Biochemist: The target is a ubiquinone-binding protein from Gammaproteobacteria: MRNIRQTALVPFSAESVFEVVNDIDSYPCFLPWCSGSMVLSRSSTEIVARLDISAAGIKQSFTTINRVVPFERIELSLLRGPFTKLDGCWKFTTISNLGCKVELALSFDLGTSFLETPLSRMFDKSAEKLVDAFCARVEQQNS

The starting design is a 65-residue minibinder: NPELFRITVTRRDDEGDEEEEEEEDAEMLGQIRALMVANANDPEKAAWLERLLAYFEEEYRKRYQ

Predicted structure:
């Protein structure tokens, strides 16, 4: 069981960061662990999506359900995949006129049947850099 | 935009209680202060960091003092 909390302060609006995190179709363009994505269903408050991941020739997919409060919060949960647990919460808070505080709380468990595999190590490293990757994408799109 | 930059703090495998939350907020303030010193020669970045510090020092005071 791994628990990670990340906070970033960026000079971009909460809306800008939220839109990048909520644009699941674009994930393969900038997340190196993500080899594909597909939005399976979408409403104003809920997105179900499959994400494809690969490392060292090993390929897996998992499906999340995301509960969305526009521009404020995204709560994600596991519906299907190799994880025994995957839960997350993104929060986006406007800092006056200075930018945005971006927070991610992520809890996951790959299960004891996953020995120290390349996929397990890749996901651990990627989770530590997740907020940075999204913020870098926001920077790229605003330059 | 030549002023693009960010501050990131990562925590892992910690118990989340009130004392840990205050320590996290204090750590963020410390990182902002360190970045202000490191970026003193970049006026736009330094100005942004100064405003961030003022904002979060006031929030810290309201919450813990």
């Amino acid at each position: 069981m791994r628990n990670i909390r990340q906070t970033a302060l960026v000079p971009f609006s909460a809306e800008s960061v939220f839109e990048v995190v909520n644009d699941i179709d674009s994930y393969p363009c900038f997340l190196p662990w993500c080899s594909g994505s597909m939005v399976l269903s979408r409403s104003s408050t809920e997105i179900v999506a499959r994400l494809d991941i690969s490392a060292a020739g090993i390929k897996q997919s998992f499906t999340t359900i995301n509960r969305v409060v526009p521009f404020e919060r995204i709560e994600l949960s596991l519906l299907r995949g190799p994880f025994t647990k995957l839960d997350g919460c993104w929060k986006f808070t406007t800092i006056s006129n200075l930018g945005c505080k971006v927070e991610l709380a992520l809890s996951f468990d790959l299960g004891t049947s996953f020995l120290e595999t390349p996929l397990s190590r890749m996901f651990d490293k990627s989770a530590e850099k997740l907020v940075d990757a999204f913020c870098a994408r926001v920077e790229q799109q605003n330059s | 935009n030549p002023e693009l930059f960010r501050i990131t703090v990562t925590r892992r495998d910690d118990e989340g209680d009130e004392e840990e939350e205050e320590e996290e907020d204090a750590e963020m303030l410390g990182q902002i202060r360190a970045l202000m010193v490191a970026n003193a020669n970049d006026p736009e970045k330094a100005a942004w960091l100064e405003r961030l510090l003022a904002y979060f020092e006031e929030e810290y005071r309201k919450r813990y003092q």

How does it sit?

Structural biologist: Its strand pairs with the target's strand from N3 to L9, its helices cover target L9, I95 and L98, and its R6 forms salt bridges with target D132 and E139. All structures and binding effects here are computed, so experiments might disagree.

Biochemist: Would skipping the mutant with I to V at position 7, T to I at 8 and R to L at 11 mean missing a better binder?

Structural biologist: Yes, predicted binding improves, so these strand substitutions carry forward. Binder L11 rests against target R5, but hydrogen bonds to target R5, L9 and D132 disappear, so the contacts don't explain the gain.

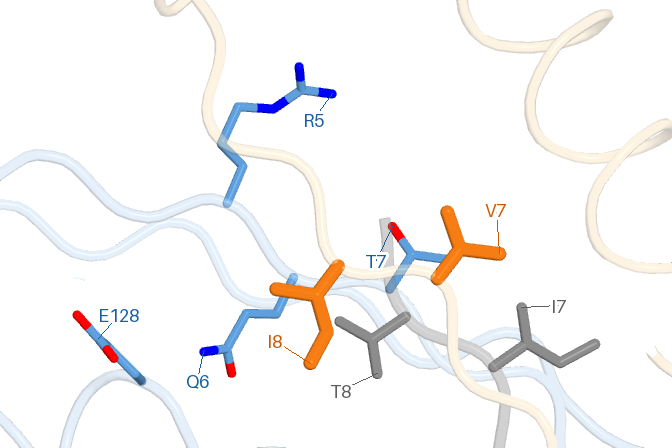
Substitutions I to V at position 7 and T to I at 8 (old side chains gray, new orange), with target R5, Q6, T7 and E128 in blue. These views use one predicted model apiece and draw its polar contacts as dashes; the text counts only contacts that most of the models share.

Biochemist: Do L to E at position 4, L to R at 52 and F to Y at 56 tighten binding over the best design so far?

Structural biologist: No, predicted binding is far weaker, and no reliable pose emerges. Binder L52 and F56 normally cover target L9 and I95, a greasy patch probably ill suited to added charge or polarity.

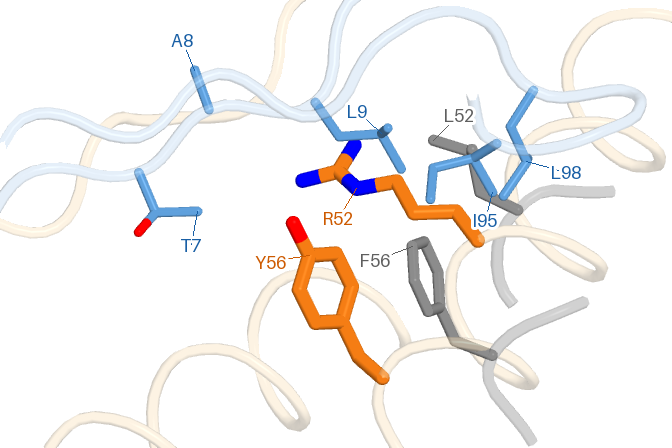
L to R at position 52 and F to Y at 56, with target L9, I95 and L98.

Biochemist: Characterise the effect of L to A at position 4 with D to G at 13.

Structural biologist: Favourable in the prediction, so both loop substitutions stay. Binder A4 largely releases target E139, while G13 gains a backbone hydrogen bond to target R5, and binder T10 bonds to target Q6. Glycine's flexibility may help the strand settle.

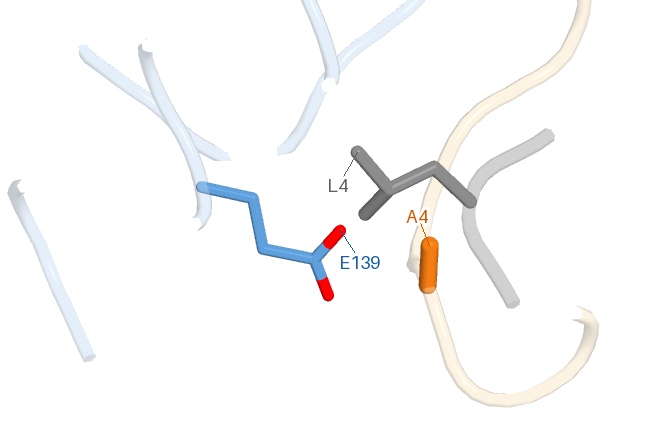
L to A at position 4, with target E139.

Biochemist: Which way does affinity shift with E to G at position 20, A to L at 26 and W to R at 48?

Structural biologist: Sharply downward, as modelled. The first two have no lasting target contact. At 48, on the second helix, arginine keeps the hydrogen bond to target L98's backbone but loses tryptophan's packing against target L9, V10 and P11, possibly leaving that patch poorly covered.

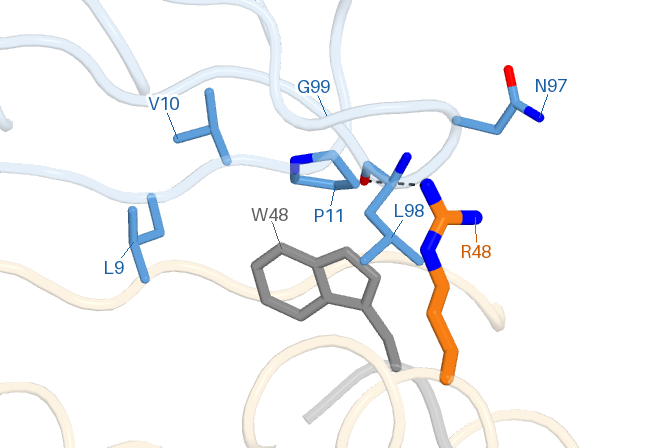
W to R at position 48, with target L9, V10, P11 and L98.

Biochemist: Is binding lost with A to Y at position 4, F to M at 5 and V to S at 9?

Structural biologist: It is predicted to decline. Binder Y4 reaches target V10 and C135, and position 5 trades target P11 for L9. However, binder S9 loses backbone pairing with target T7, perhaps because serine favors strands less than valine does.

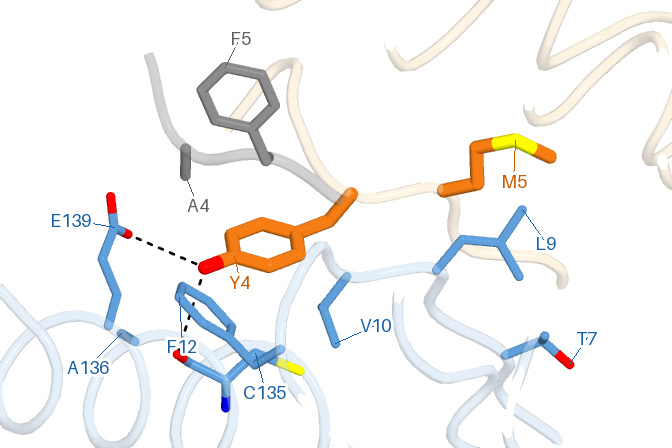
A to Y at position 4 and F to M at 5, with target L9, V10 and C135.

Biochemist: Would I miss an improvement by dropping A to T at position 4, F to I at 5 and I to K at 8?

Structural biologist: No, expected binding declines. Binder K8 gains a salt bridge to target D132, but I5 only grazes target P11, and hydrogen bonds to target R5 and Q6 vanish. Those losses may outweigh the new charge pair.

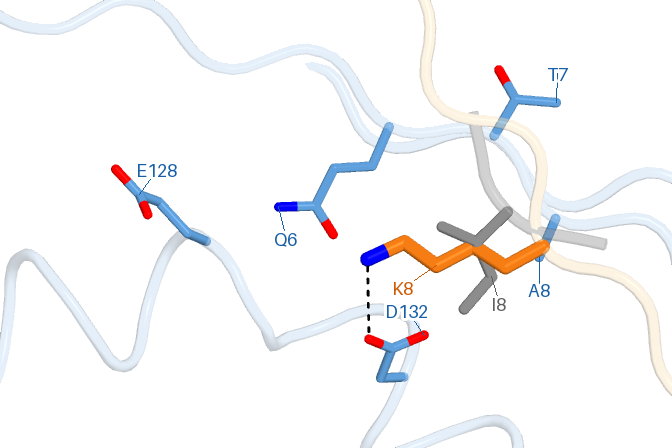
I to K at position 8, with target E128 and D132.

Biochemist: Does the mutant with N to S at position 1, F to W at 5 and W to Q at 48 bind more tightly?

Structural biologist: Yes, by prediction, and it becomes the best design so far. Binder S1 makes no stable contact and Q48 lets go of target L9, V10 and P11, but W5 now covers all three. Its broad ring seems to take over that job from the loop. Binder A4 also gains target P11, F12 and E139.

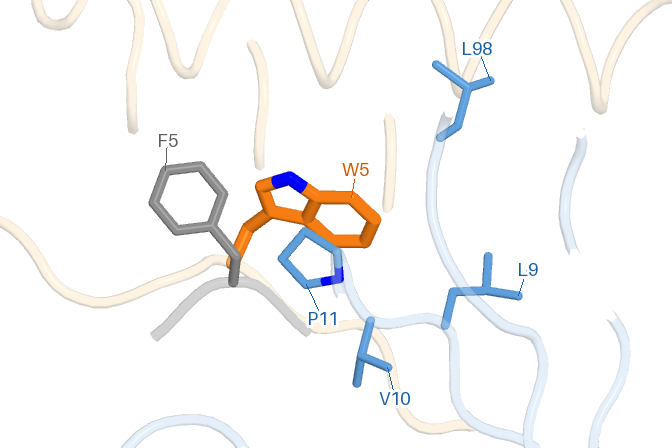
F to W at position 5, with target L9, V10 and P11.

Biochemist: What is the effect of W to F at position 5, V to I at 7 and L to R at 11?

Structural biologist: Strongly unfavourable for computed binding. Binder F5 and I7 keep the same partners, while R11 keeps backbone pairing with target R5 but loses the packing. A smaller ring and neighbouring positive charges could both contribute.

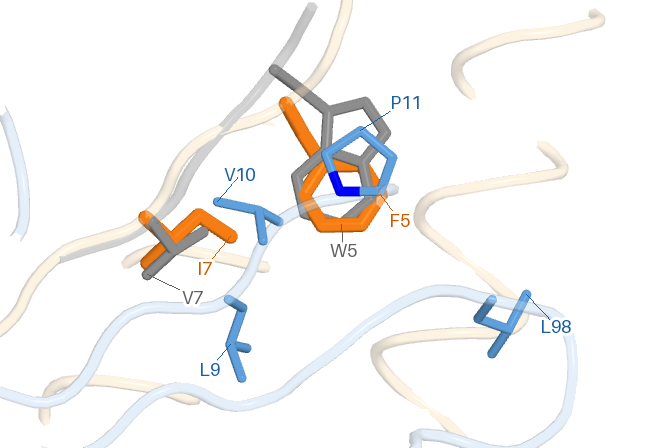
W to F at position 5 and V to I at 7, with target L9, V10 and P11.

Biochemist: Predict the affinity shift for W to I at position 5, E to W at 15 and R to V at 51.

Structural biologist: Steeply downward in the prediction, with no dependable pose. The substitutions remove the binder's ring over target L9, V10 and P11 and shorten its side chain against target L98, either of which might matter. Binder E15 ordinarily just brushes target R5.

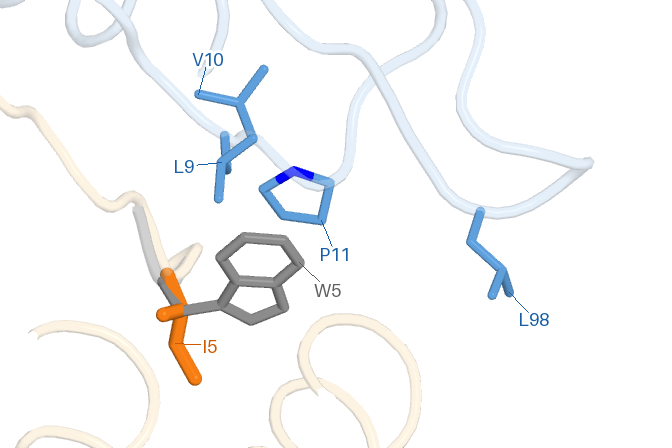
W to I at position 5, with target L9, V10, P11 and L98.

Biochemist: Do we lose binding with G to I at position 16 and K to I at 45?

Structural biologist: Yes, modelled binding falls greatly. Binder I16 leans on target R5 from the loop, while binder G13 loses its hydrogen bond there. Position 45 has no stable contact either way, so the size of the drop is unexplained.

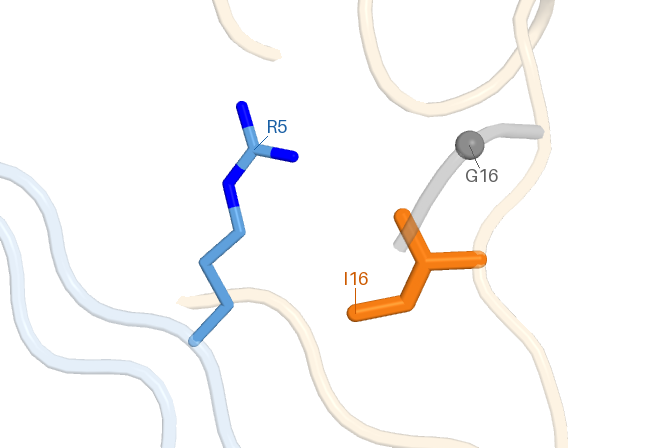
G to I at position 16, with target R5.

Biochemist: I'm tempted to drop E to A at position 3, D to E at 14 and E to Q at 57. Would I miss anything?

Structural biologist: No, predicted binding weakens. These positions at most skim the target, before or after. Binder R6 slips off target C135, but the contacts offer little other explanation.

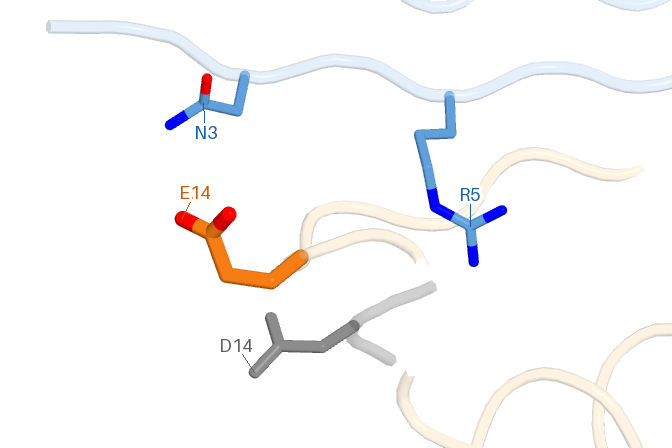
D to E at position 14, with target N3 and R5.

Biochemist: Is binding tighter with E to A at position 3 and M to A at 28?

Structural biologist: No, it is expected to be much weaker. Position 3 stays peripheral. On the first helix, alanine gives up most of methionine's contact with target T7 and L9, and binder I32 also leaves L9, suggesting an underfilled interface.

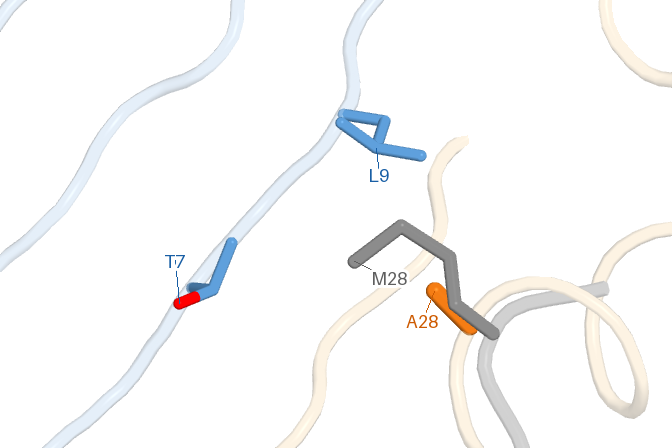
M to A at position 28, with target T7 and L9.

Biochemist: Characterise W to Y at position 5, I to P at 8 and G to A at 30.

Structural biologist: Highly unfavourable for predicted binding, with no trustworthy pose. Binder I8 normally lies against target D132, and proline, lacking a backbone NH, may distort that strand. Shrinking the ring at 5 could add to the cost.

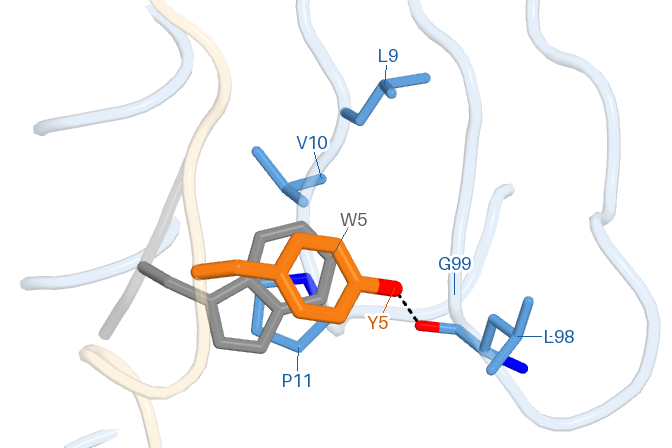
W to Y at position 5, with target L9, V10 and P11.

Biochemist: Where does affinity go with E to R at position 23, M to A at 28 and F to V at 56?

Structural biologist: Far down, as computed. Position 23 stays off the interface, binder A28 loses target T7 and L9, and binder V56 loses target I95 and scarcely reaches L9. Both smaller side chains probably leave hydrophobic surface uncovered.

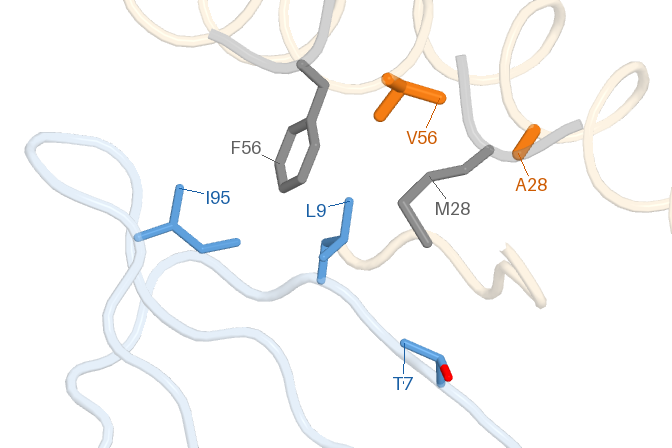
M to A at position 28 and F to V at 56, with target T7, L9 and I95.

Biochemist: Is binding lost with E to A at position 3, G to L at 16 and M to A at 28?

Structural biologist: Yes, the predicted decline is large. Binder L16 meets target R5 and binder R12 pairs with target E128, but these gains apparently cannot offset losses that include methionine's hold on target T7 and L9.

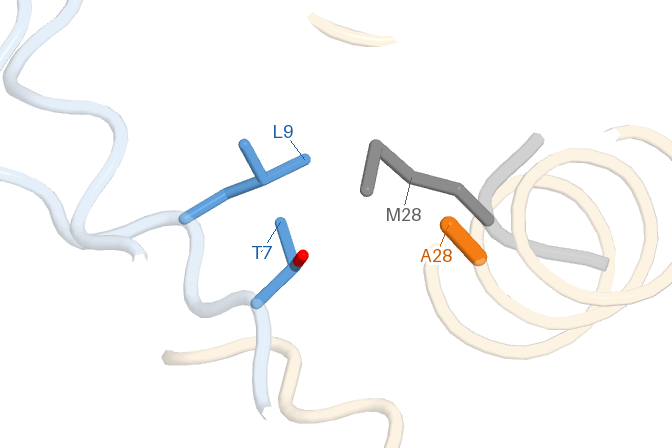
M to A at position 28, with target T7 and L9.

Biochemist: Would omitting A to Q at position 4, R to I at 6 and V to S at 9 cost me a better binder?

Structural biologist: No, modelled binding is far worse. Binder Q4 loses most of alanine's contacts, and I6 cannot form salt bridges with target D132 and E139. The strand slips register, with binder I8 replacing position 9 opposite target T7.

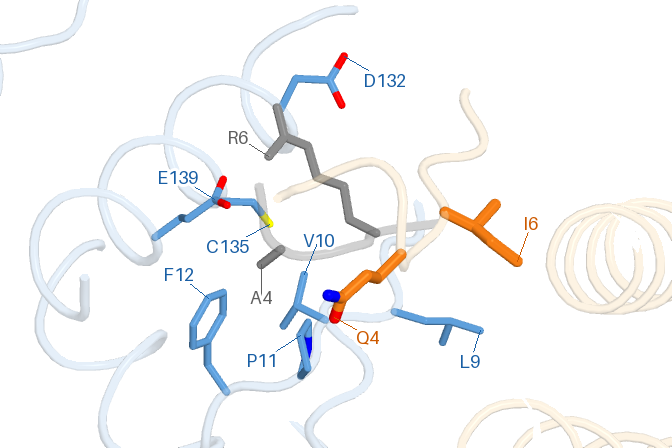
A to Q at position 4 and R to I at 6, with target L9, P11, D132 and E139.

Biochemist: Do G to I at position 16, E to G at 20 and D to L at 25 give tighter binding?

Structural biologist: Yes, it is predicted to tighten, and all three are kept. Binder I16 now spans target N3, I4 and R5. Binder G13 pairs with target N3's backbone, and binder R12 and E21 form salt bridges with target E128 and R5, respectively. Positions 20 and 25 make no lasting contact, but since I16 fares badly alongside I45, they may help seat the loop.

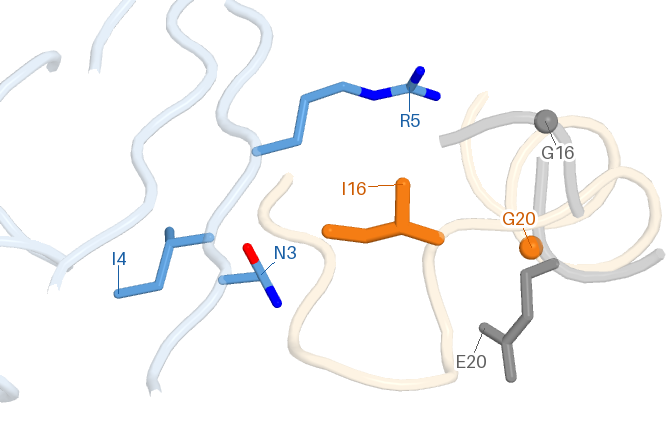
G to I at position 16 and E to G at 20, with target N3, I4 and R5.

Biochemist: How would you characterise A to V at position 4 with R to L at 12?

Structural biologist: Very unfavourable for expected binding. Binder V4 keeps alanine's contacts, whereas L12 trades the salt bridge with target E128 for packing against target I4. Binder E21 also loses its bridge to target R5, so lost charge pairing is a plausible cause.

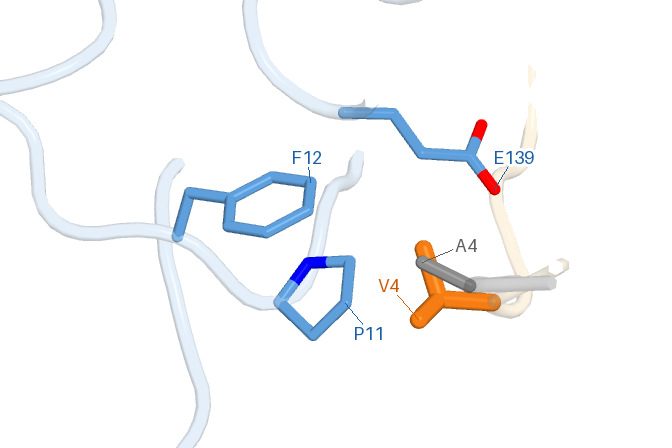
A to V at position 4, with target P11, F12 and E139.

Biochemist: Predict the direction for E to A at position 3, M to A at 28 and F to V at 56.

Structural biologist: Downward; predicted affinity drops. The shortened helix side chains again largely withdraw from target L9 and I95. Binder W5 and Q48 pick up target L98, apparently without compensating.

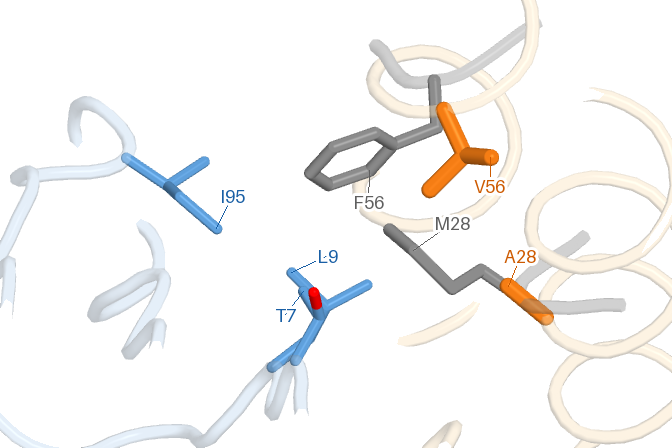
M to A at position 28 and F to V at 56, with target T7, L9 and I95.

Biochemist: Which design is best overall?

Structural biologist: The one carrying S1, A4, W5, V7, I8, L11, G13, I16, G20, L25 and Q48. It has a confidently modelled interface and is predicted to bind far better than the start: SPEAWRVIVTLRGDEIDEEGEEEELAEMLGQIRALMVANANDPEKAAQLERLLAYFEEEYRKRYQ

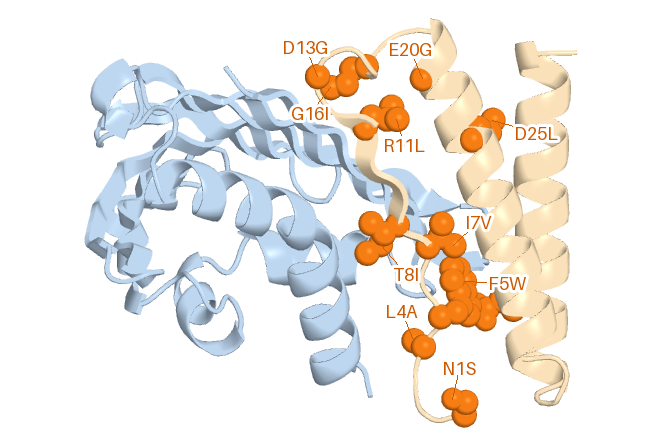
The final complex, with the target pale blue, the binder pale orange and substituted side chains as orange spheres.

Biochemist: What does this target want from a binder?

Structural biologist: The substitutions come in groups, so individual roles are inferred. The predictions favor a strand built on binder V7, I8, V9 and L11 along the target's strand, followed by flexible G13 and, in a suitable context, hydrophobic I16. They favor small A4 beside a broad W5 covering target L9, V10 and P11, with bulky hydrophobic M28, L52 and F56 over target L9, I95 and L98. Charges work best paired: binder R6 with target D132 and E139, binder R12 with target E128, and binder E21 and E24 with target R5. The predictions argue against serine or proline in the strand, removing either of those binder arginines, and shrinking or charging the helices' hydrophobic positions 28, 52 and 56.